Interviewer: The target is diadenosine hexaphosphate hydrolase. Where does the binder, a nanobody, sit on it?

Designer: Across a patch of strands, loops and a helix. Every structure and binding effect here is a prediction, not an experimental finding.

Interviewer: The target sequence is: MATPDFIRTLRASAGNQLLWLPGVTALVFDDEDRVLLGRRSDTGRWALIGGIPDPGEQPAACAVREVYEETAVRCVAERIVLVQALDPVRYDNGDVCQYMDTTFYCRAVGGEARVNDDESLDVGWFSLDALPDLNEFALFRIKQAMSDTVTWFDPTA

The starting nanobody, numbered sequentially rather than by an antibody scheme, is: QVQLQESGGGLVQAGESLRLSCAASGGTSSLYAMGWFRQAPGKEREFVASITLSNGKTYAMDFVKGRFTISRDNSKNTLYLQMNSLKPEDTAVYYCAAEQKNSDDVHRGPLQYWGQGTQVTVSS

The predicted pose of the binder on its target:
Amino acid sequence: MATPDFIRTLRASAGNQLLWLPGVTALVFDDEDRVLLGRRSDTGRWALIGGIPDPGEQPAACAVREVYEETAVRCVAERIVLVQALDPVRYDNGDVCQYMDTTFYCRAVGGEARVNDDESLDVGWFSLDALPDLNEFALFRIKQAMSDTVTWFDPTA
Amino acid sequence: QVQLQESGGGLVQAGESLRLSCAASGGTSSLYAMGWFRQAPGKEREFVASITLSNGKTYAMDFVKGRFTISRDNSKNTLYLQMNSLKPEDTAVYYCAAEQKNSDDVHRGPLQYWGQGTQVTVSS
Repeated sequence: MATPDFIRTLRASAGNQLLWLPGVTALVFDDEDRVLLGRRSDTGRWALIGGIPDPGEQPAACAVREVYEETAVRCVAERIVLVQALDPVRYDNGDVCQYMDTTFYCRAVGGEARVNDDESLDVGWFSLDALPDLNEFALFRIKQAMSDTVTWFDPTA
Repeated sequence: QVQLQESGGGLVQAGESLRLSCAASGGTSSLYAMGWFRQAPGKEREFVASITLSNGKTYAMDFVKGRFTISRDNSKNTLYLQMNSLKPEDTAVYYCAAEQKNSDDVHRGPLQYWGQGTQVTVSS
């Protein structure tokens, strides 16, 4: 994923210091209850779709925008699945980020899934009983989305 | 905690083969996947191939498909990259990398552990 311009501006002044940033993840389902996944060029593996809100952008708008930018699928965000502070990440260049993630349940309303950016290797719809290899981060989010409970959050301090 | 050390690089002629190794140590039970990346001079690091540790499934980029094979030795925590039919454009520093099971792979959180790299040079 390309680094947003506002982060480049922050890095010019802050260097490699920890940036505490918002993040969104999108769980997009079609009418057949398949989930939309993207295959990342920087890891070679299937993952959920998401990104970083721009300044002033609402999280739901960000989720919808990122889905379109990466896959050409149009969707609507219907509910928040979870909110979670993620562990800090150190990038190759020494930059450190930490994200507050908001994960949305989204319903596809148009478009044909295809690679729509230059950072994805592939895009596809997967039935929940035939998922590709996914890590615990992704599987947990899918599990929470299929629950009949309200928004999940970590209750511990 | 996880440490990765590559070996097996060197200078070879086009069409020849090399086998790269990556020894993993530390808390390797927390790992989800391991893989190989490469970086040619003046270029960004690029993904080459990966293996999922729980089931052994592999993926390789189209530019190396059929020529490179990723594998591992479970008993020695060692990842391999067999590189056949090498071309001058395969010249790069090759890096071993690993990803934790709970890694955020959505918000630009790529693989968390990296080796130091091993040079592969393919002459014509």

Does combining D104E, D105I and G109Q weaken or strengthen binding?

Designer: It greatly weakens predicted binding. Originally, in the binder's CDR3 loop, Asp104 rests on target Leu86 and Phe137, Asp105 hydrogen-bonds to target Arg40 and Asn135, and Gly109 grazes the surface. The variant has no reliable placement, and no single mutation can be blamed.

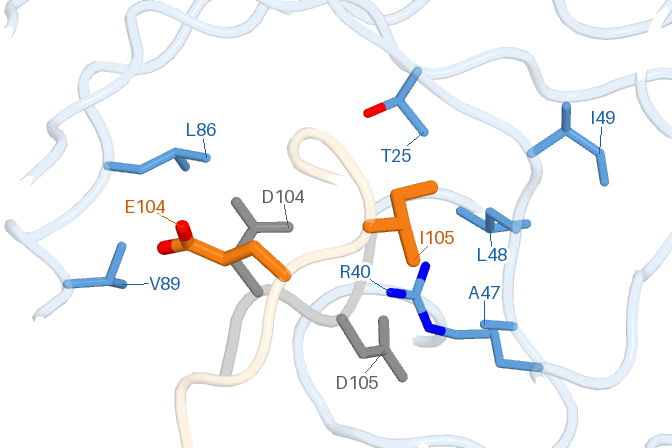
D105I and D104E near target Arg40 and Leu86, with old side chains gray, new ones orange and target residues blue. Here and below, any dashes link polar atoms that lie close in one sampled model; the description keeps to bonds found in a majority of the models.

Interviewer: Does Y59K bind less or more avidly?

Designer: Far less avidly, by prediction. In CDR2, Tyr59 lies against target Gly44 and Leu121, whereas lysine only brushes target Arg39 and Gly44. A flexible, charged chain probably replaces the ring's broad surface poorly.

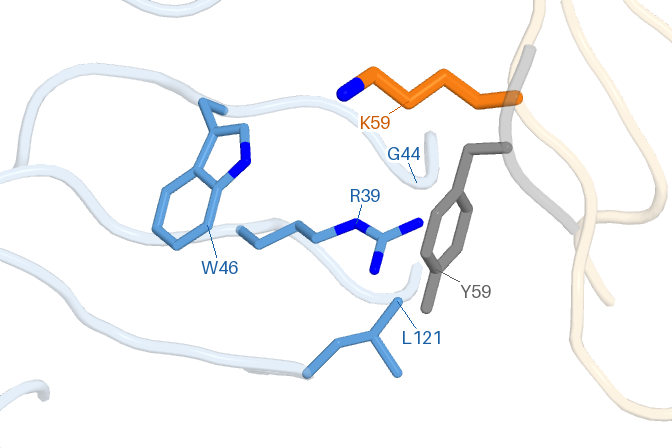
Y59K beside target Arg39, Gly44 and Leu121.

Interviewer: Is D104E alone tighter or looser?

Designer: Looser, as modelled. Glutamate keeps aspartate's contacts with target Leu86 and Phe137 and also reaches Tyr99, so the contacts don't explain the decline.

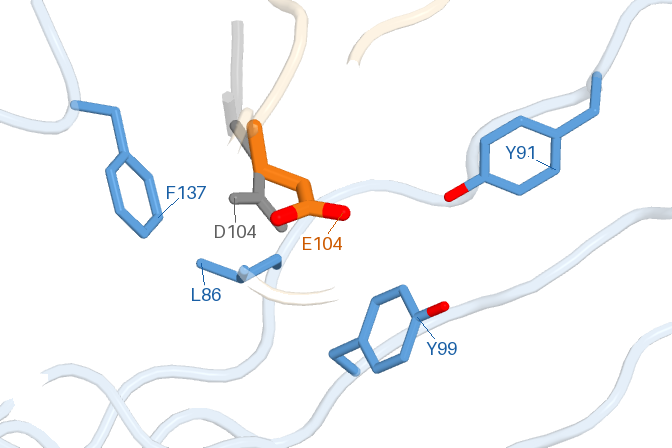
D104E among target Leu86, Tyr99 and Phe137.

Interviewer: Up, down or flat for R108T?

Designer: Predicted binding is flat, so arginine stays. In CDR3, Arg108 leans on target Tyr91; threonine touches that residue plus Val89 and Tyr99. The positive charge seems dispensable.

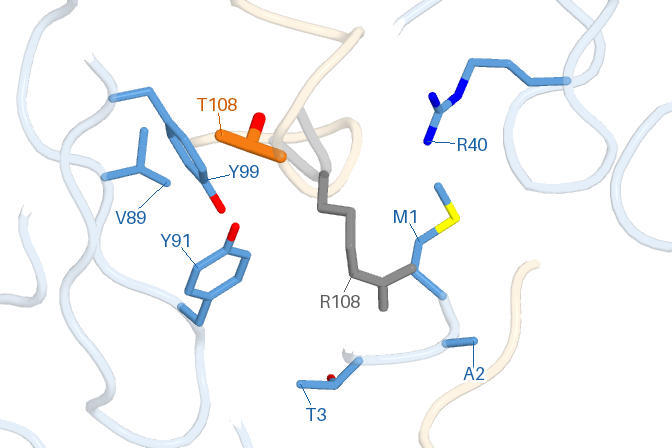
R108T near target Val89, Tyr91 and Tyr99.

Interviewer: Does the variant with Y59H, K101H and V106F bind more poorly or more strongly?

Designer: More poorly in the prediction, and the binder shifts. His59 trades target Gly44 and Leu121 for Arg45 and Asp133. His101 hydrogen-bonds to target Glu136 without lysine's backbone pairing. Phe106 leaves target Arg40, Leu48 and Phe137 for neighbors including Gly23 and Tyr99. Their effects can't be separated.

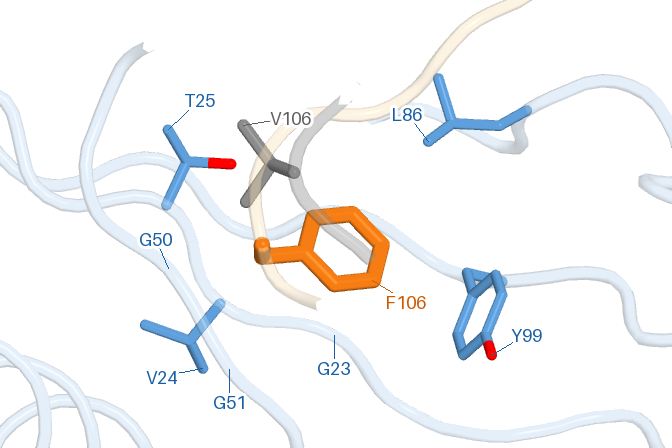
V106F among target Gly23, Gly50 and Tyr99.

Interviewer: Is V106W less or more avid?

Designer: Far less, as computed. Binder Val106 nestles against target Leu48, Gly50 and Phe137, its backbone bonding to Arg40. With tryptophan, no convincing bound arrangement emerges, suggesting limited room.

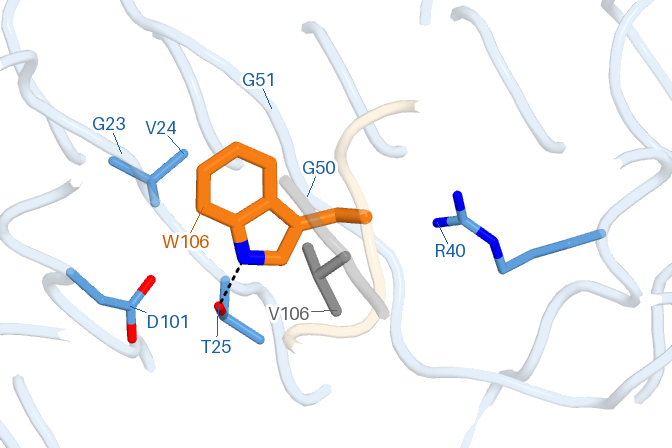
V106W near target Thr25, Arg40 and Gly50.

Interviewer: Do Q100D, K101V and H107Y tighten or loosen binding?

Designer: They loosen modelled binding sharply. Binder position 100 makes no lasting contact either way, and Val101 loses the backbone pairing with target Glu136. Tyr107 keeps histidine's hydrogen bonds to target Val24 and Asp101 and adds others, including to Thr25. Extra bonds don't guarantee improvement.

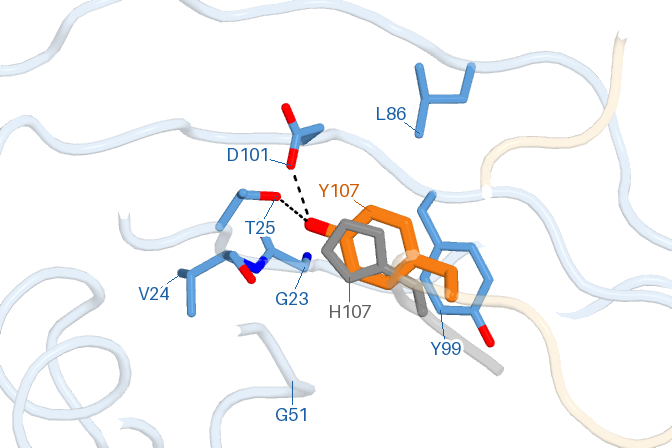
H107Y among target Val24, Thr25 and Asp101.

Interviewer: Up, down or flat for N55M, D104V and R108L?

Designer: Down, by prediction. In CDR2, Met55 replaces asparagine's hydrogen bond to target Asp133 with packing. Val104 adds target Val89 to its neighbors, and Leu108 adds target Ile52. Depriving a carboxylate of a polar partner may be costly, but that mutation isn't isolated.

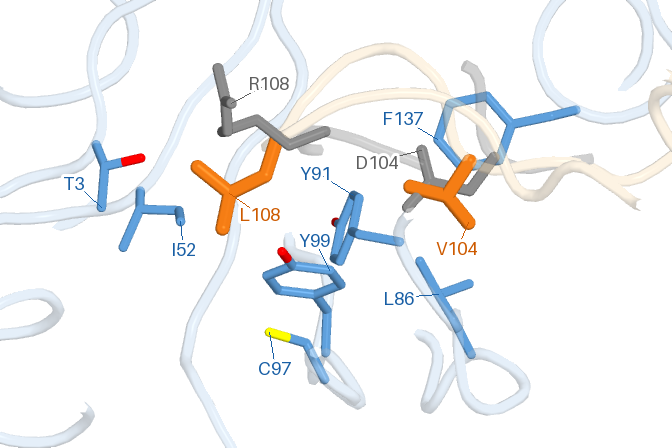
R108L and D104V near target Ile52, Leu86 and Tyr91.

Interviewer: Is binding poorer or stronger with Y59G, D104W and R108D?

Designer: It is expected to be far poorer. Tyr59 loses the ring that meets target Leu121, position 104 gains bulk where it meets target Leu86, and position 108 reverses charge beside target Tyr91. The variant can't be placed reliably, leaving the cause open.

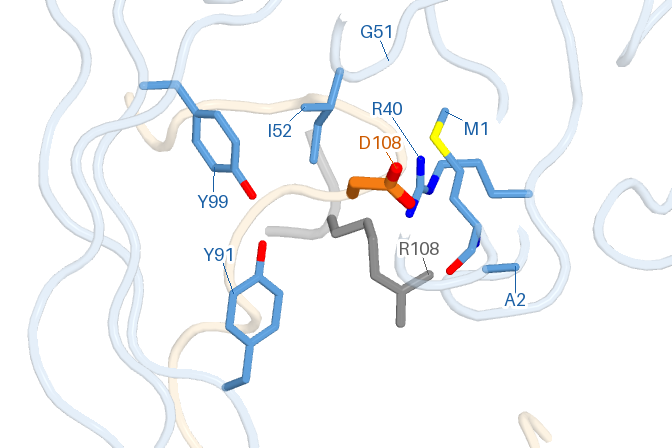
R108D, laid onto the earlier design's pose, near target Arg40 and Tyr91.

Interviewer: Less or more avid with A33Q, K101S and R108F?

Designer: Less, as modelled. In CDR1, Gln33 hydrogen-bonds to target Arg45, which alanine hardly reaches. Ser101 keeps the backbone pairing with target Glu136 and adds a bond, while Phe108 spreads from target Tyr91 onto Val89 and Tyr99. These gains leave the result unexplained.

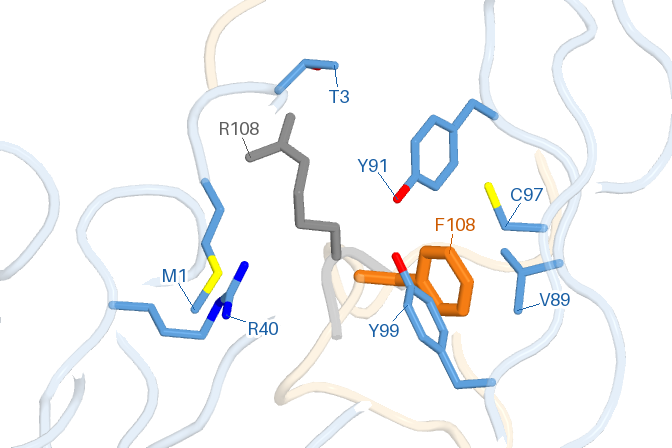
R108F beside target Val89, Tyr91 and Tyr99.

Interviewer: Does H107T hold more tightly or more loosely?

Designer: Far more loosely, by prediction. Binder His107 fits among target Gly23, Gly51 and Tyr99, hydrogen-bonding to Asp101 and the Val24 backbone. Threonine keeps only Tyr99, probably being too short to span the site. The backbone pairing with target Glu136 and a salt bridge to target Asp92 also disappear.

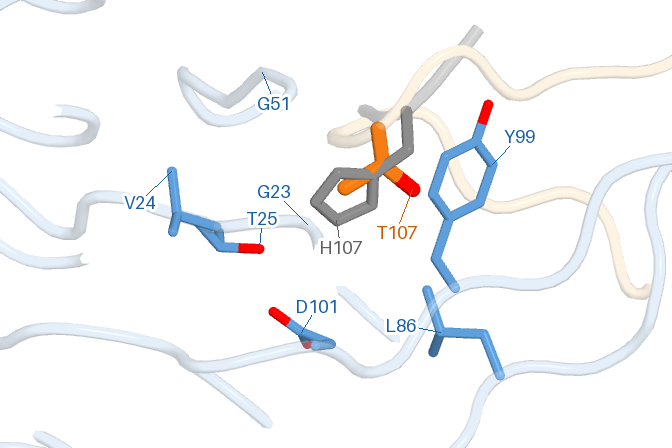
H107T among target Val24, Tyr99 and Asp101.

Interviewer: Up, down or flat for V106K, R108M and G109V?

Designer: Computed binding is far down, with no dependable pose. Lysine may bury a charge where valine meets target Leu48 and Phe137, but the other two mutations, near target Tyr91, could also contribute.

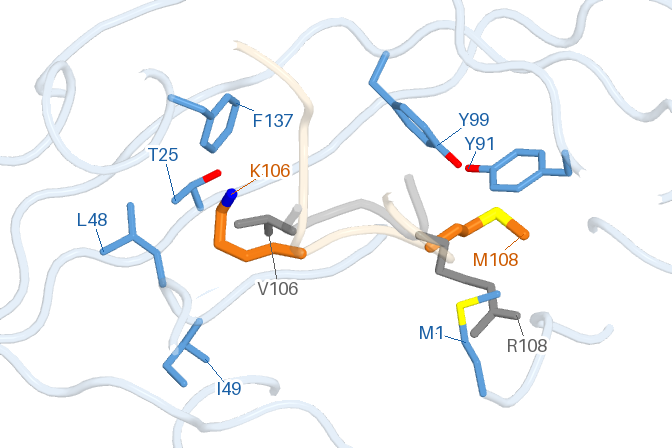
V106K and R108M near target Leu48, Tyr91 and Phe137.

Interviewer: Do A33Q, Y59Q and E99L weaken or strengthen binding?

Designer: They weaken it greatly in the prediction. Leucine cannot reproduce binder Glu99's salt bridge to target Arg45 or its hydrogen bond to Asn135. However, binder position 59 also loses its ring and 33 grows, and the pose is too uncertain to show new contacts.

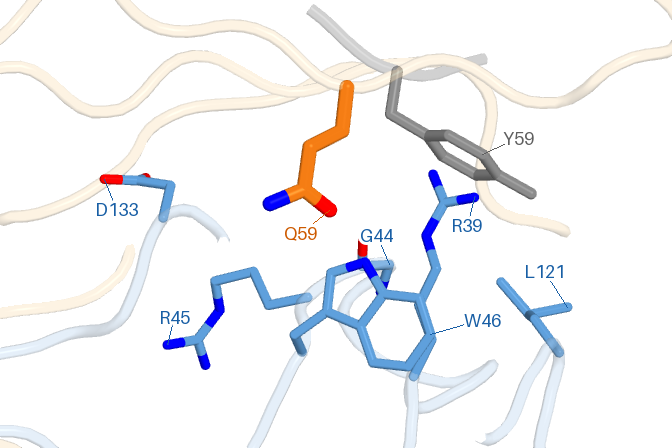
Y59Q near target Gly44, Leu121 and Asp133.

Interviewer: Does Y32F bind less or more avidly?

Designer: More avidly, as modelled, and it replaces the start as the working design. This CDR1 ring still lies on target Arg45, Leu134 and Asn135 and now meets Asp133, though a hydrogen bond to the Leu134 backbone goes. Perhaps that bond doesn't repay stripping water from tyrosine's hydroxyl.

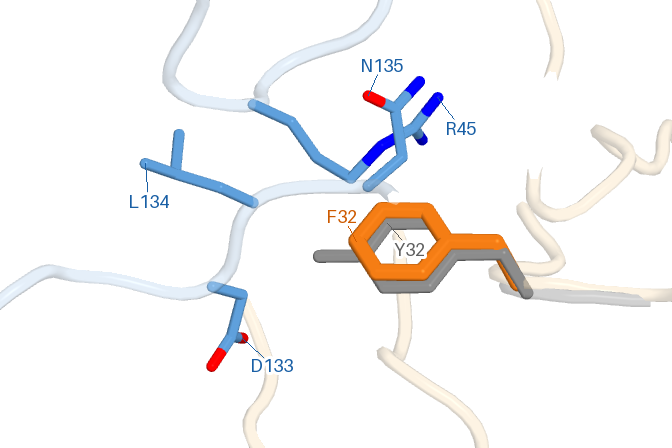
Y32F beside target Arg45, Asp133, Leu134 and Asn135.

Interviewer: Is adding G109H tighter or looser?

Designer: Tighter, by prediction, and it is kept. Glycine only skims the target, whereas histidine settles against target Asp42. Neighboring binder Arg108 gains a backbone bond to target Arg40 and contact with Val89. A polar ring plausibly suits this space beside a carboxylate.

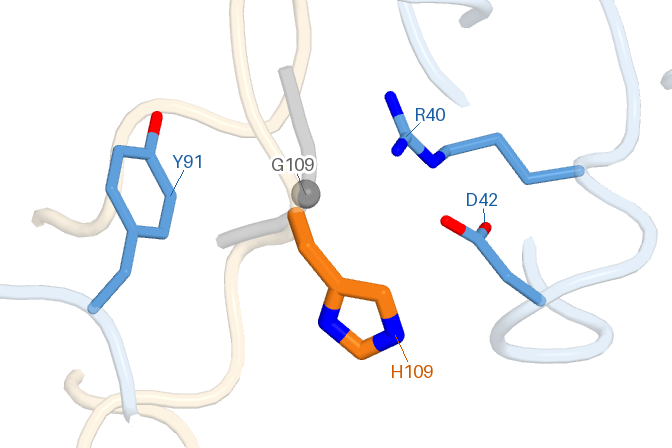
G109H near target Arg40, Asp42 and Tyr91.

Interviewer: Up, down or flat for Q100D, N102W and L111Y?

Designer: Predicted binding is up, and all three join the working design. These CDR3 positions begin with little or no contact. Now Trp102 covers target Glu136, Phe137 and Phe140, Tyr111 meets target Thr43, and Asp100 grazes target Asn135. Binder Asp104 gains a salt bridge to target Arg141, while Asp105 loses its bond to target Asn135. Aromatic packing may explain the gain, though no mutation is isolated.

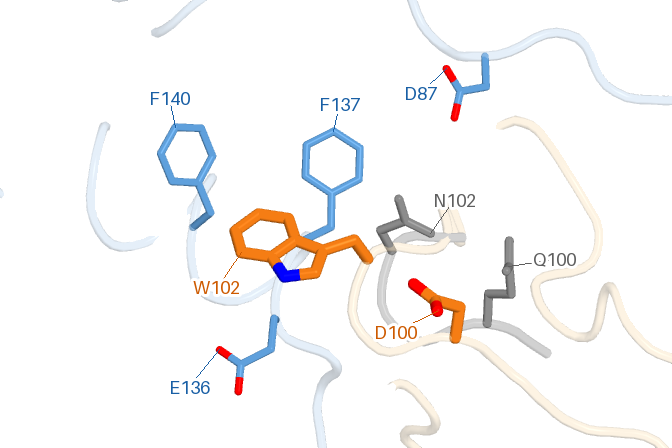
N102W and Q100D near target Glu136, Phe137 and Phe140.

Interviewer: On this working design, does R108T bind more poorly or more strongly?

Designer: Computed binding is comparable, so arginine stays. Threonine preserves the backbone bond to target Arg40 and contact with Val89, adding Tyr99, while binder His107 loses target Gly51.

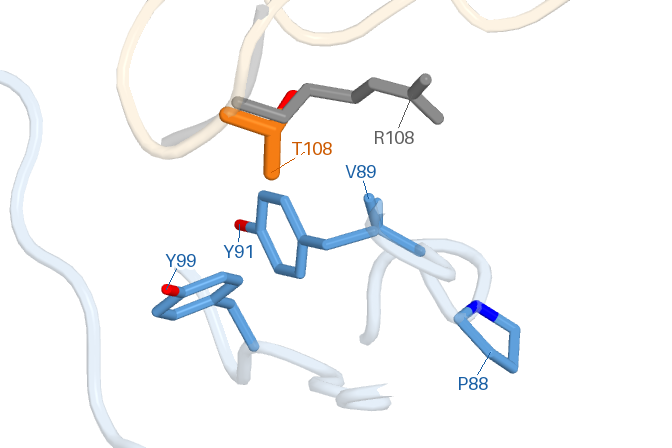
R108T beside target Val89, Tyr91 and Tyr99.

Interviewer: Is K101R less or more avid?

Designer: About equally avid, as modelled, so lysine stays. Both rest on target Glu136 and pair with the backbone of Glu136 and Phe137, bonds that use neither side chain's tip.

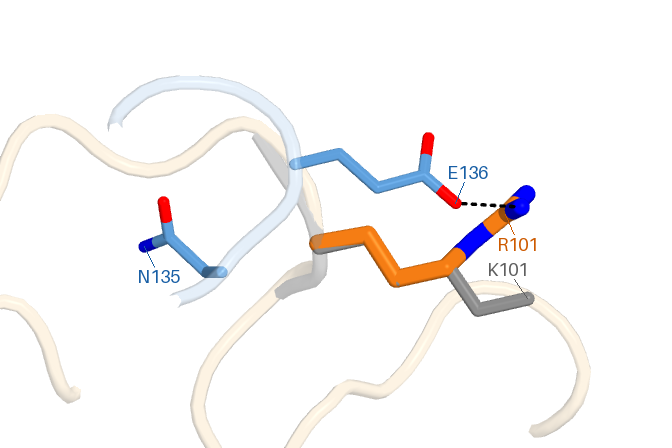
K101R beside target Asn135 and Glu136.

Interviewer: Which design is best overall?

Designer: The one carrying Y32F, Q100D, N102W, G109H and L111Y, predicted to bind far better than the start: QVQLQESGGGLVQAGESLRLSCAASGGTSSLFAMGWFRQAPGKEREFVASITLSNGKTYAMDFVKGRFTISRDNSKNTLYLQMNSLKPEDTAVYYCAAEDKWSDDVHRHPYQYWGQGTQVTVSS

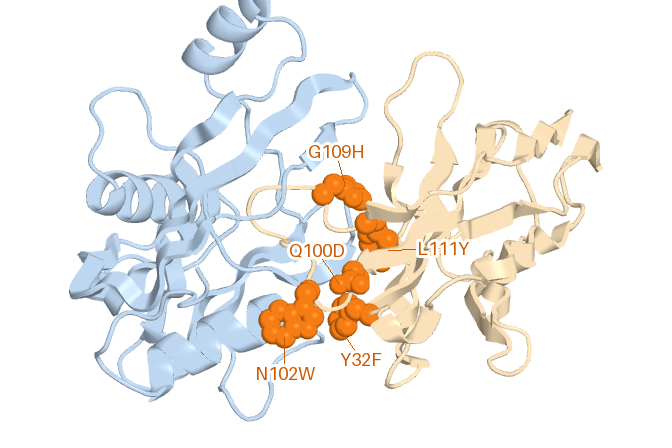
The final complex, target pale blue and binder pale orange, with side chains that differ from the start as orange spheres.

Interviewer: What does this target want from a binder?

Designer: The predictions favor a CDR3 with compact, nonpolar Val106 against target Leu48 and Gly50, and His107 reaching target Asp101. They favor aspartate over glutamate at binder position 104, tyrosine at 59, phenylalanine at 32 and histidine at 109, plus Trp102 and Tyr111 in combination with Asp100. The best design also retains Glu99's salt bridge to target Arg45 and CDR2's hydrogen bonds to target Asp133.

Binder position 101 accepts lysine or arginine, and 108 arginine or threonine. The predictions argue against bulk at 106, a short side chain at 107, lysine at 59, and judging a mutation by added contacts alone.